# Fitting a minibinder to SmtA

A tryptophan stands on a short helix near the beginning of SmtA, a protein from the Pseudomonas syringae group. Its broad ring marks one side of a site that continues across a sheet to helices bearing leucines and charged side chains. A 67-residue minibinder covers this site with two helices and several strands.

Target sequence: MVLCHAVLEWLAEPYSILPVLRRLTQDDGWLSLAFYNRDALIYRNLLKGHFRKMRKNDMAGEKQSLTPQQPLDPRELATQLDGLWQVETRSGVRVFHDYMPLEFQARAELTDLLEMELAHRRHPAFAGLGRYLHWMCRPV

Starting binder: MDIDKLESVLLEIYFKSKEGEEKEIEIEIDGKKYKLYVFRVGLTALIVDVTNKELVKEYKKILEEIR

Backbone model:
Amino acid sequence: MVLCHAVLEWLAEPYSILPVLRRLTQDDGWLSLAFYNRDALIYRNLLKGHFRKMRKNDMAGEKQSLTPQQPLDPRELATQLDGLWQVETRSGVRVFHDYMPLEFQARAELTDLLEMELAHRRHPAFAGLGRYLHWMCRPV
Amino acid sequence: MDIDKLESVLLEIYFKSKEGEEKEIEIEIDGKKYKLYVFRVGLTALIVDVTNKELVKEYKKILEEIR
Repeated sequence: MVLCHAVLEWLAEPYSILPVLRRLTQDDGWLSLAFYNRDALIYRNLLKGHFRKMRKNDMAGEKQSLTPQQPLDPRELATQLDGLWQVETRSGVRVFHDYMPLEFQARAELTDLLEMELAHRRHPAFAGLGRYLHWMCRPV
Repeated sequence: MDIDKLESVLLEIYFKSKEGEEKEIEIEIDGKKYKLYVFRVGLTALIVDVTNKELVKEYKKILEEIR
């Protein structure tokens, strides 16, 4: 198994590592791919009422950075995987925790948070809200 | 493959790691051992298999930009 977690969003060319990952993965192997989810950033900013920020982002585009910690669009990444990888499972990582009011976060037991996050990570309505997405992939 | 066990371990890392923490951990999935480098940066935990030299090369470029 090859693991590549929270790496792509830091690269100047996020998808340039995908051919490297394919070469490193055995034909009967797995890729564990995790990445910062753009949909989660958008949703969180909308919940906070950051509407000017959201409009400015759409109009101006993303500001270029040498070390961008920028979230990836899951639909764009899926297009880049096509022909090289089959995504077998799609899970969200922290699908509700990062949206909780801070008072509820502070009071929650860690073991309860882990249990509930794990139980709901593939829920059709919640998985796409994960702060990170975790995709288990097989080579094509 | 035991994906549920893998995701349980990774979720614990995401919740339990502290800002700026760097460590190597070993995990076992389906009887195979993996050496993982974990680096916690803000909302992100950079997690890579350190036995993979080409991936480590790309990862080192990222670390130089963060530090």

Nothing here has been tested at the bench: the structures and all effects on binding are computed. Each mutant is made from, and compared with, the working design, meaning the best binder so far.

## Y to L at position 34, I to Y at position 66

The binder's Y34, on its second strand, lies against target M1, while I66, on its second helix, rests on the target's tryptophan, W10. The two substitutions together: no predicted change in binding. The leucine only grazes M1, and the new tyrosine still meets W10, offering a ring in place of a branched chain. Neither is kept.

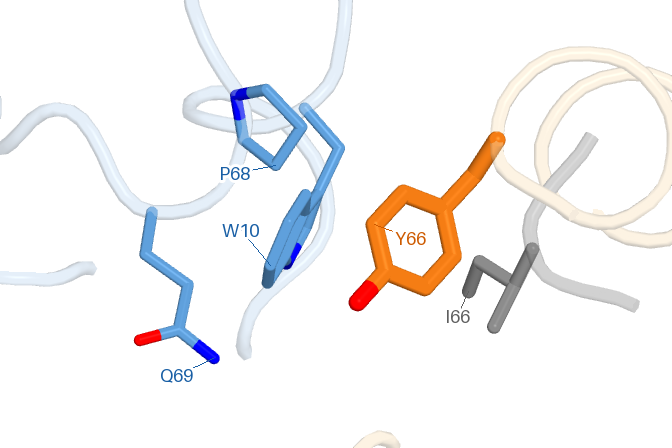
I to Y at position 66 near target W10, P68 and Q69, with the old binder overlaid on the new pose (old side chain gray, new orange, target blue). These views use one predicted model apiece and draw its polar contacts as dashes; the discussion ignores those that don't recur across predictions.

## N to M at position 52

The binder's N52 sits in a loop, touching target L24. With methionine included, the binder is expected to track the working design closely. The new side chain reaches target L21 instead, apparently exchanging one leucine contact for another without profit. N52 stays.

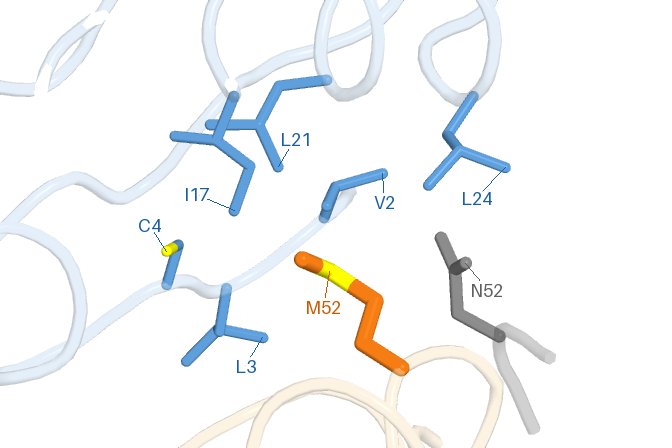
N to M at position 52, among target residues including I17, L21 and L24.

## E to W at position 12, I to Y at position 47

On the binder's first helix, E12 touches target L114. On its third strand, I47 lies against target H5 and shares a backbone hydrogen bond with it. The mutant seems, in the model, to bind about as strongly as the working design. Both rings keep the old partners, but the backbone bond disappears. Added bulk brings no evident return, and neither substitution is retained.

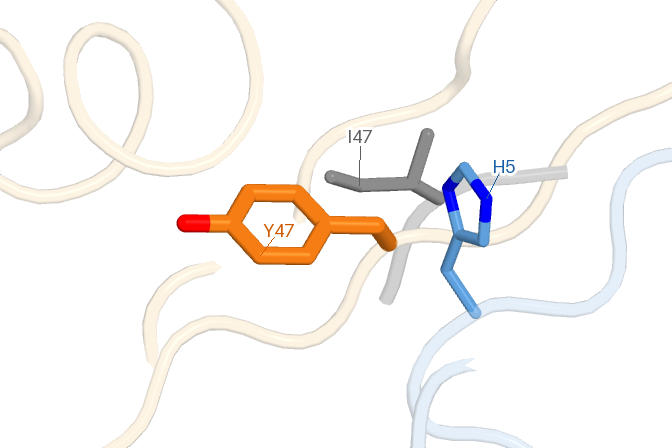
I to Y at position 47, beside target H5.

## D to A at position 49, I to T at position 66

The binder's D49, on the third strand, skims target M1 and L3, and I66 contacts W10. Alanine and threonine in their places: no change in computed binding. The pose shifts, with binder A49 and T51 making backbone hydrogen bonds to target H5 and L3, while the threonine leaves W10. Gains along the strand may offset losses elsewhere. The working design stands.

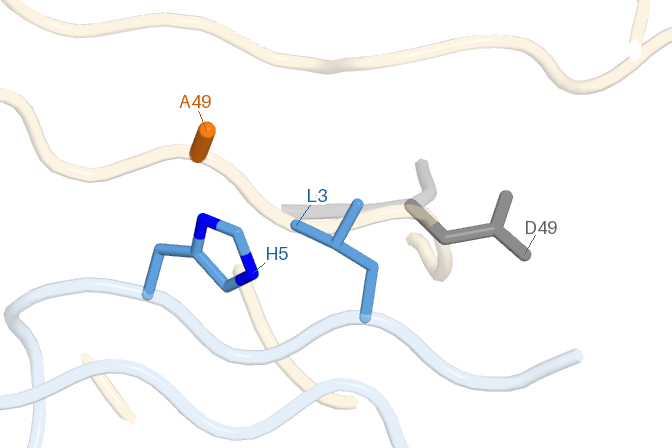
D to A at position 49 near target L3 and H5, with the old binder overlaid on the new pose.

## M to E at position 1, L to F at position 43

The binder's M1 nestles among target M1, W30 and M136. Its loop residue L43 makes backbone hydrogen bonds with target R94 and Y132. As long as both substitutions are present, the binder is predicted to underperform the working design by far.

The glutamate retains only W30, neighboring binder residues I3 and L6 lose contacts in the same patch, and F43 lacks the bond to R94. A charge among nonpolar side chains is a plausible cause, though the phenylalanine may contribute. Both are discarded.

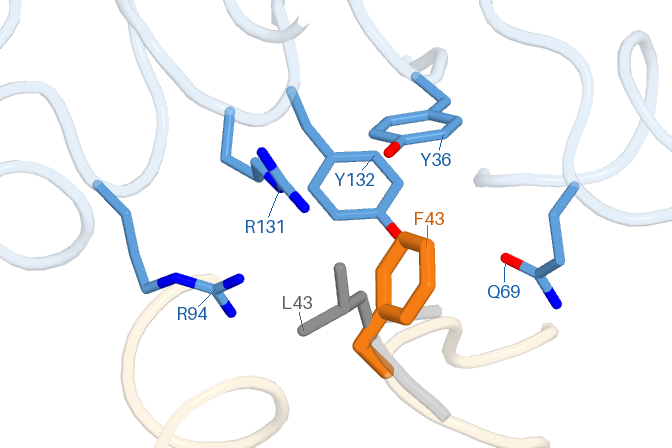
L to F at position 43, near target Y36, R94, R131 and Y132.

## Y to F at position 14, T to F at position 44

The binder's Y14, on the first helix, contacts target V93, and T44, on the third strand, contacts Y132. It seems that this mutant's predicted binding is about as strong as the working design's. Both phenylalanines touch Y132, with F14 keeping V93 and F44 adding target Y36. The extra aromatic contact yields no net advantage, so neither is adopted.

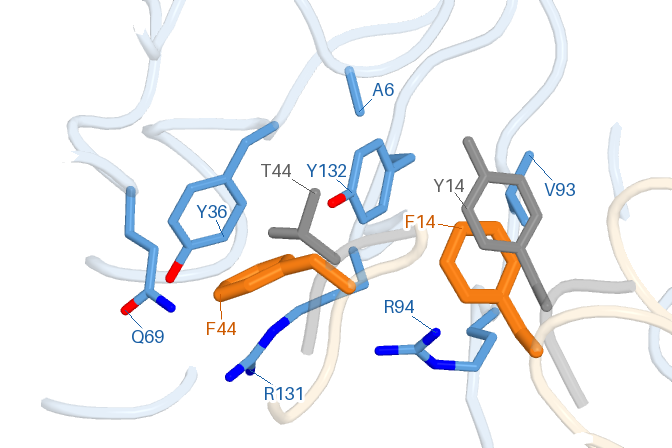
Y to F at position 14 and T to F at position 44, around target Y36, V93 and Y132.

## S to K at position 8

The binder's S8 faces target L118 from the first helix. Lysine in its place: a better predicted binder. K8 touches the same leucine, while binder L6 gains target H134 and binder L11 gains V93. Lysine's long hydrocarbon stem may cover L118 better, and it favors a helix more than serine does, though the contacts establish neither explanation. K8 enters the working design.

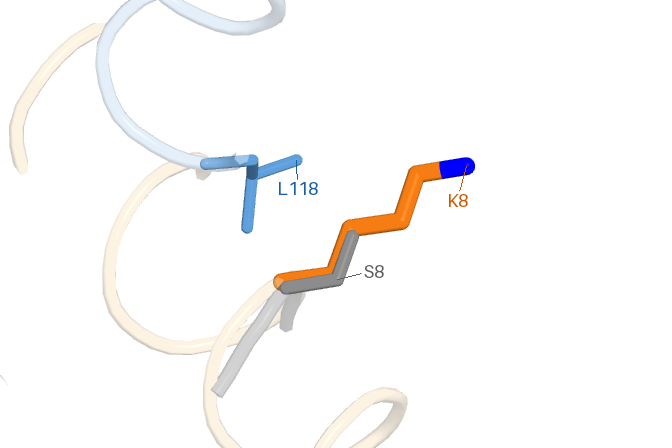
S to K at position 8, beside target L118.

## L to R at position 36, I to E at position 66

The binder's L36, on the second strand, meets target L3, and I66 meets W10. With both charges included, the binder is expected to fall far behind the working design.

The arginine still touches L3, but the glutamate finds no lasting partner, and binder E54 loses its salt bridge to target R23. Since the threonine mutant left W10 without penalty, that loss alone is an unconvincing explanation. Charge at either nonpolar contact may be the trouble. Both are rejected.

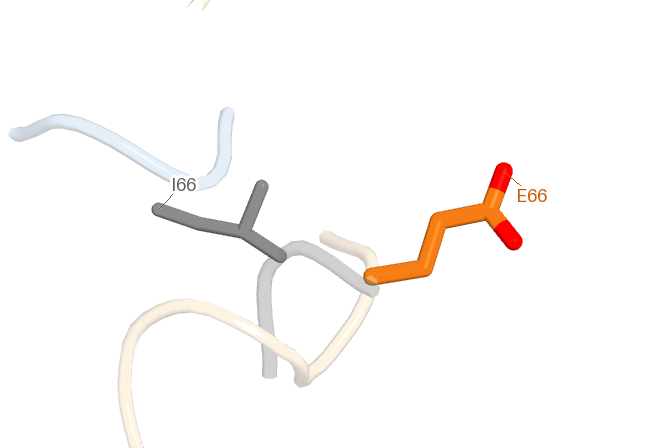
I to E at position 66, with the old binder overlaid on the new pose and no target residue near enough to draw.

## K to W at position 32

The binder's K32, on the second strand, only brushes target M1. The tryptophan mutant appears, by prediction, to bind less strongly than the working design. Its ring makes no consistent contact with the target, and so small a change at the interface does not explain the decline. K32 remains.

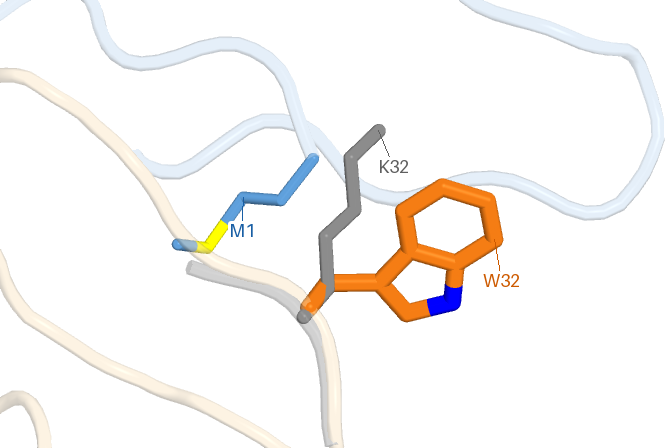
K to W at position 32, near target M1.

## E to Y at position 7, L to V at position 10

From the binder's first helix, E7 hydrogen-bonds to target S91 and H134 and forms salt bridges with R121 and R122. Nearby, L10 lies against target H5 and H134. Tyrosine and valine here: a far worse predicted binder.

The tyrosine fits against target V93, L118 and R121 and bonds to the backbone of G92, but a neutral ring cannot make salt bridges. The shorter valine hardly reaches H5. Either loss could matter, and both substitutions are dropped.

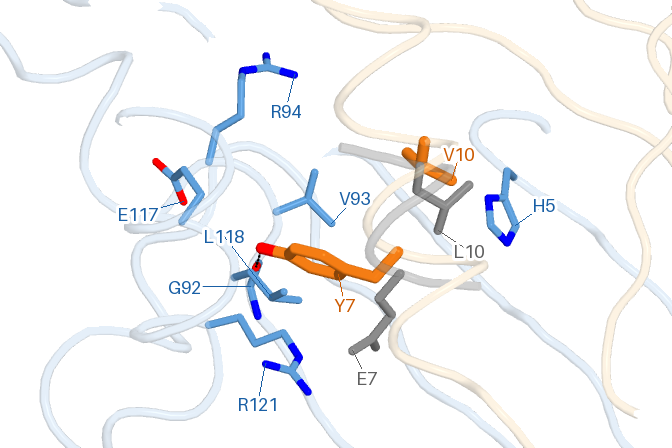
E to Y at position 7 and L to V at position 10, with target residues including H5, G92, L118 and R121.

## T to Y at position 44, L to N at position 46

On the binder's third strand, T44 now hydrogen-bonds to target Y132, and L46 touches A6. As long as this pair is included, the binder is predicted to underperform the working design.

The tyrosine bonds to target Y36 and spreads onto T67 and P68, whereas the asparagine scarcely meets A6 or W10. A ring at position 44 was tolerated earlier, so suspicion leans toward the polar amide facing a nonpolar surface. Neither is kept.

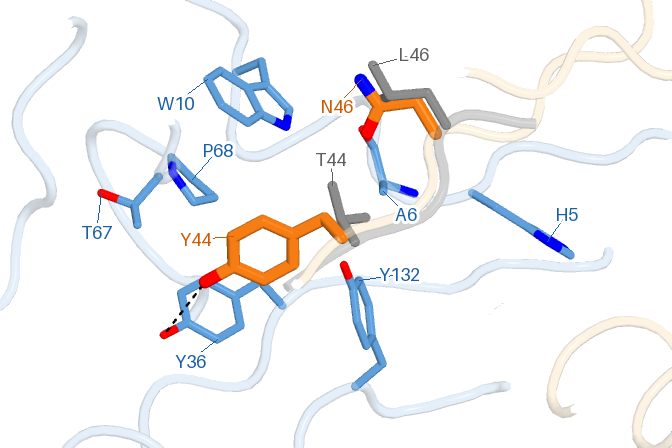
T to Y at position 44 and L to N at position 46, near target A6, W10, Y36 and Y132.

## I to V at position 3, Y to W at position 14

In the binder's first helix, I3 contacts target W30 and M136, and Y14 contacts V93. It seems that the modelled mutant binds about as strongly as the working design. The valine keeps only M136, while the tryptophan moves to target R94 and H97. Both positions may have some latitude, or the effects may cancel. The working design is unchanged.

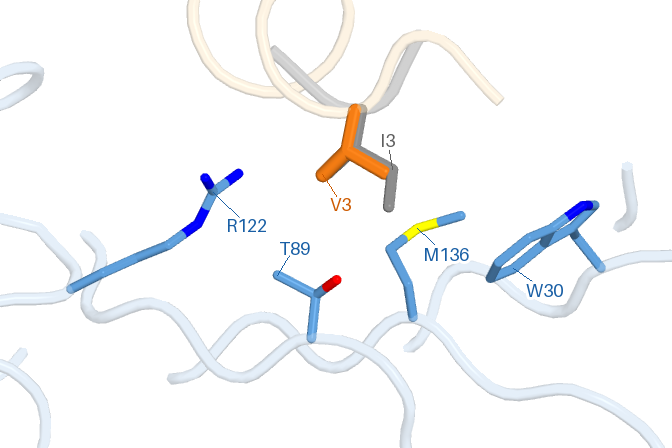
I to V at position 3, near target W30 and M136.

## E to I at position 58, K to L at position 60

Both positions belong to the binder's second helix, where E58 grazes target L11 and I17 and K60 has no regular partner. Isoleucine and leucine together: a better predicted binder.

I58 settles against I17, a more natural match for hydrocarbon than a carboxylate is. L60 stays clear of the target but could act through the binder's own fold, so the credit cannot be divided. Both are carried forward.

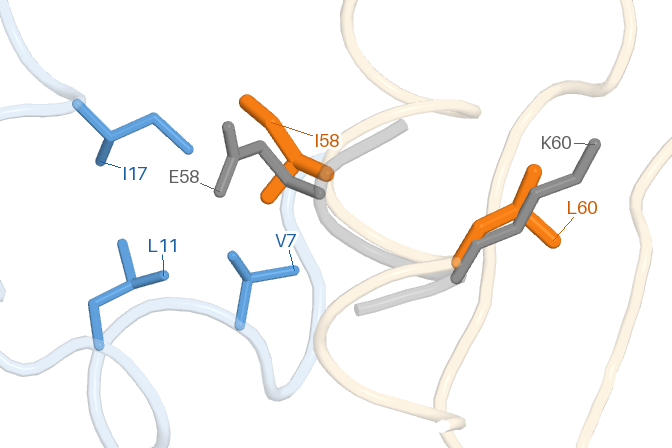
E to I at position 58 and K to L at position 60, with target V7, L11 and I17.

## L to F at position 46, L to I at position 63

The binder's L46 now lies only loosely against target H5, A6 and W10. Its L63, on the second helix, makes no sustained target contact. With these substitutions included, the binder is expected to outbind the working design.

F46 presses against A6 and W10, and binder Y14 gains target Y132. The larger ring probably fills space that leucine left open, although I63, still away from the target, may help indirectly. Both join the working design.

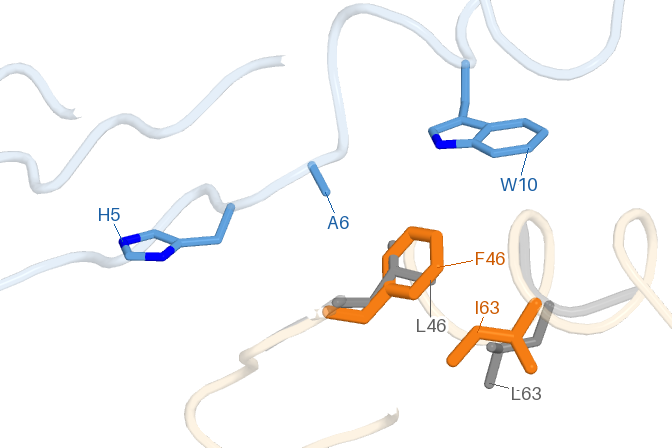
L to F at position 46 and L to I at position 63, with target H5, A6 and W10.

## E to A at position 7

The binder's E7 still links target S91, H134, R121 and R122. The alanine mutant seems, in the model, to bind far less strongly than the working design. It touches R121, but the hydrogen bonds and salt bridges are gone. This single substitution isolates the glutamate's contribution, and suggests that its loss also hurt the earlier tyrosine mutant. E7 stays.

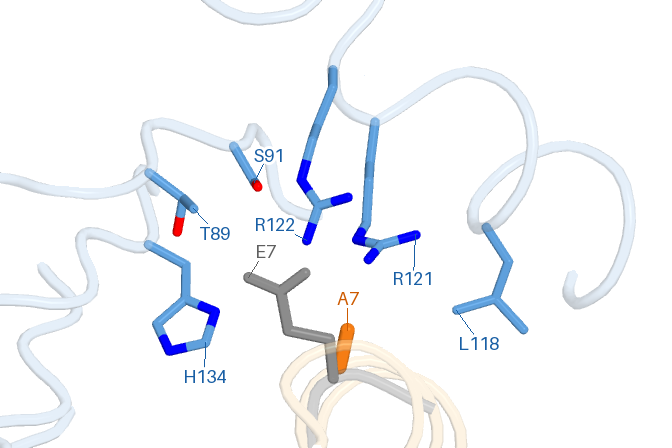
E to A at position 7, among target S91, R121, R122 and H134.

## F to Y at position 15, T to M at position 44

The binder's F15, on the first helix, fits among target R94, H97, L110, L114 and E117. Its T44 hydrogen-bonds to target Q69 and Y132. Tyrosine and methionine in their places: a far worse predicted binder.

Y15 gains a hydrogen bond to H97 and touches L113, but loses L114 and E117. M44 trades its hydrogen bonds for contact with target A6 and W10. The added hydroxyl may unseat the ring, and the lost bonds may compound the cost. Neither is retained.

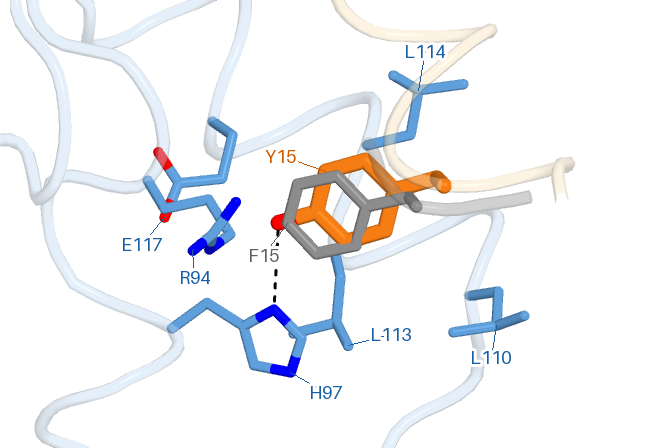
F to Y at position 15, among target R94, H97, L110, L113, L114 and E117.

## Y to V at position 34, L to H at position 43

The binder's Y34 now hydrogen-bonds to the backbone of target M1. Its L43 touches target Y36 and R131 and makes a backbone bond with R94. With both substitutions, the binder is predicted to track the working design closely.

The valine gives up M1, while the histidine keeps the R94 bond and adds hydrogen bonds to R131 and Y132. These may compensate for the loss, or merely replace bonds to water. Neither substitution is adopted.

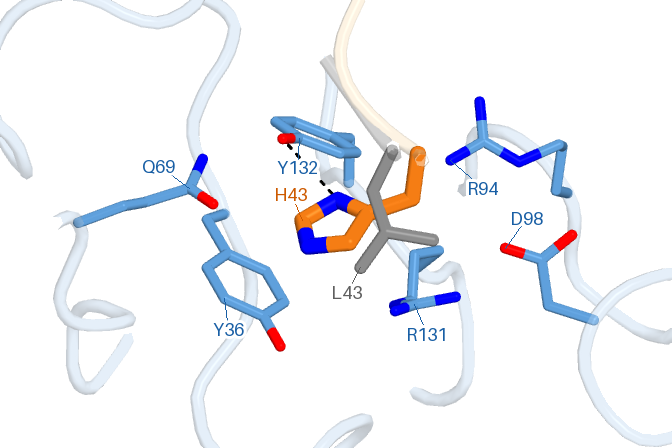
L to H at position 43, near target Y36, R94, R131 and Y132.

## Y to V at position 14, F to Y at position 15

The binder's Y14 covers target V93, R94 and Y132, beside F15 in its pocket between target H97 and the leucines. It seems that this mutant's computed binding is weaker than the working design's.

The valine barely reaches R94, and Y15 again bonds to H97 while losing E117. Both mutants carrying Y15 fare poorly, which casts doubt on the hydroxyl, but neither isolates it, and the missing ring at position 14 could also be responsible. Both substitutions are set aside.

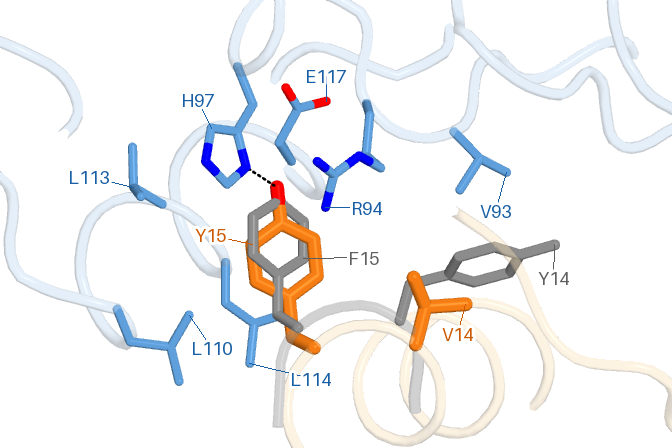
Y to V at position 14 and F to Y at position 15, near target V93, R94, H97 and L110.

## What SmtA asks of a binder

The best design carries S to K at position 8, L to F at position 46, E to I at position 58, K to L at position 60 and L to I at position 63. It is predicted to bind far better than the starting binder, with a confidently modelled interface.

Final binder: MDIDKLEKVLLEIYFKSKEGEEKEIEIEIDGKKYKLYVFRVGLTAFIVDVTNKELVKIYLKIIEEIR

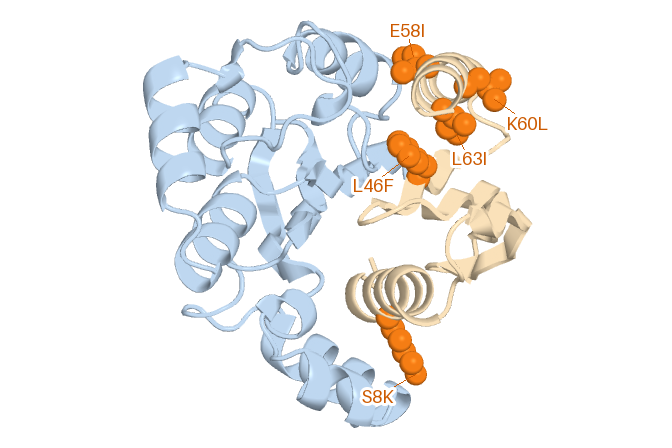
The final complex, with the target pale blue, the binder pale orange and side chains that differ from the start as orange spheres.

The predictions most clearly favor glutamate at binder position 7, facing target S91, H134, R121 and R122, with binder D4 also pairing with the arginines. They prefer lysine to serine at position 8, over target L118.

Around this polar center, they favor nonpolar surfaces, although the evidence comes from paired substitutions. The preferred binder residues are methionine at position 1 against target W30 and M136, leucine at 10 against H5, leucine at 36 against L3, phenylalanine at 46 against A6 and W10, and isoleucine at 58 against I17. An aromatic ring suits position 14, and phenylalanine suits the pocket by target H97 at position 15. Threonine at 44 supplies hydrogen bonds to target Q69 and Y132, while position 34 appears permissive.

The predictions argue against removing the carboxylate at position 7 or placing tryptophan at 32. More tentatively, they discourage charges at positions 1, 36 and 66, a polar amide at 46 and an added hydroxyl at 15. Extra bulk or a new hydrogen bond does not by itself improve predicted binding to this surface.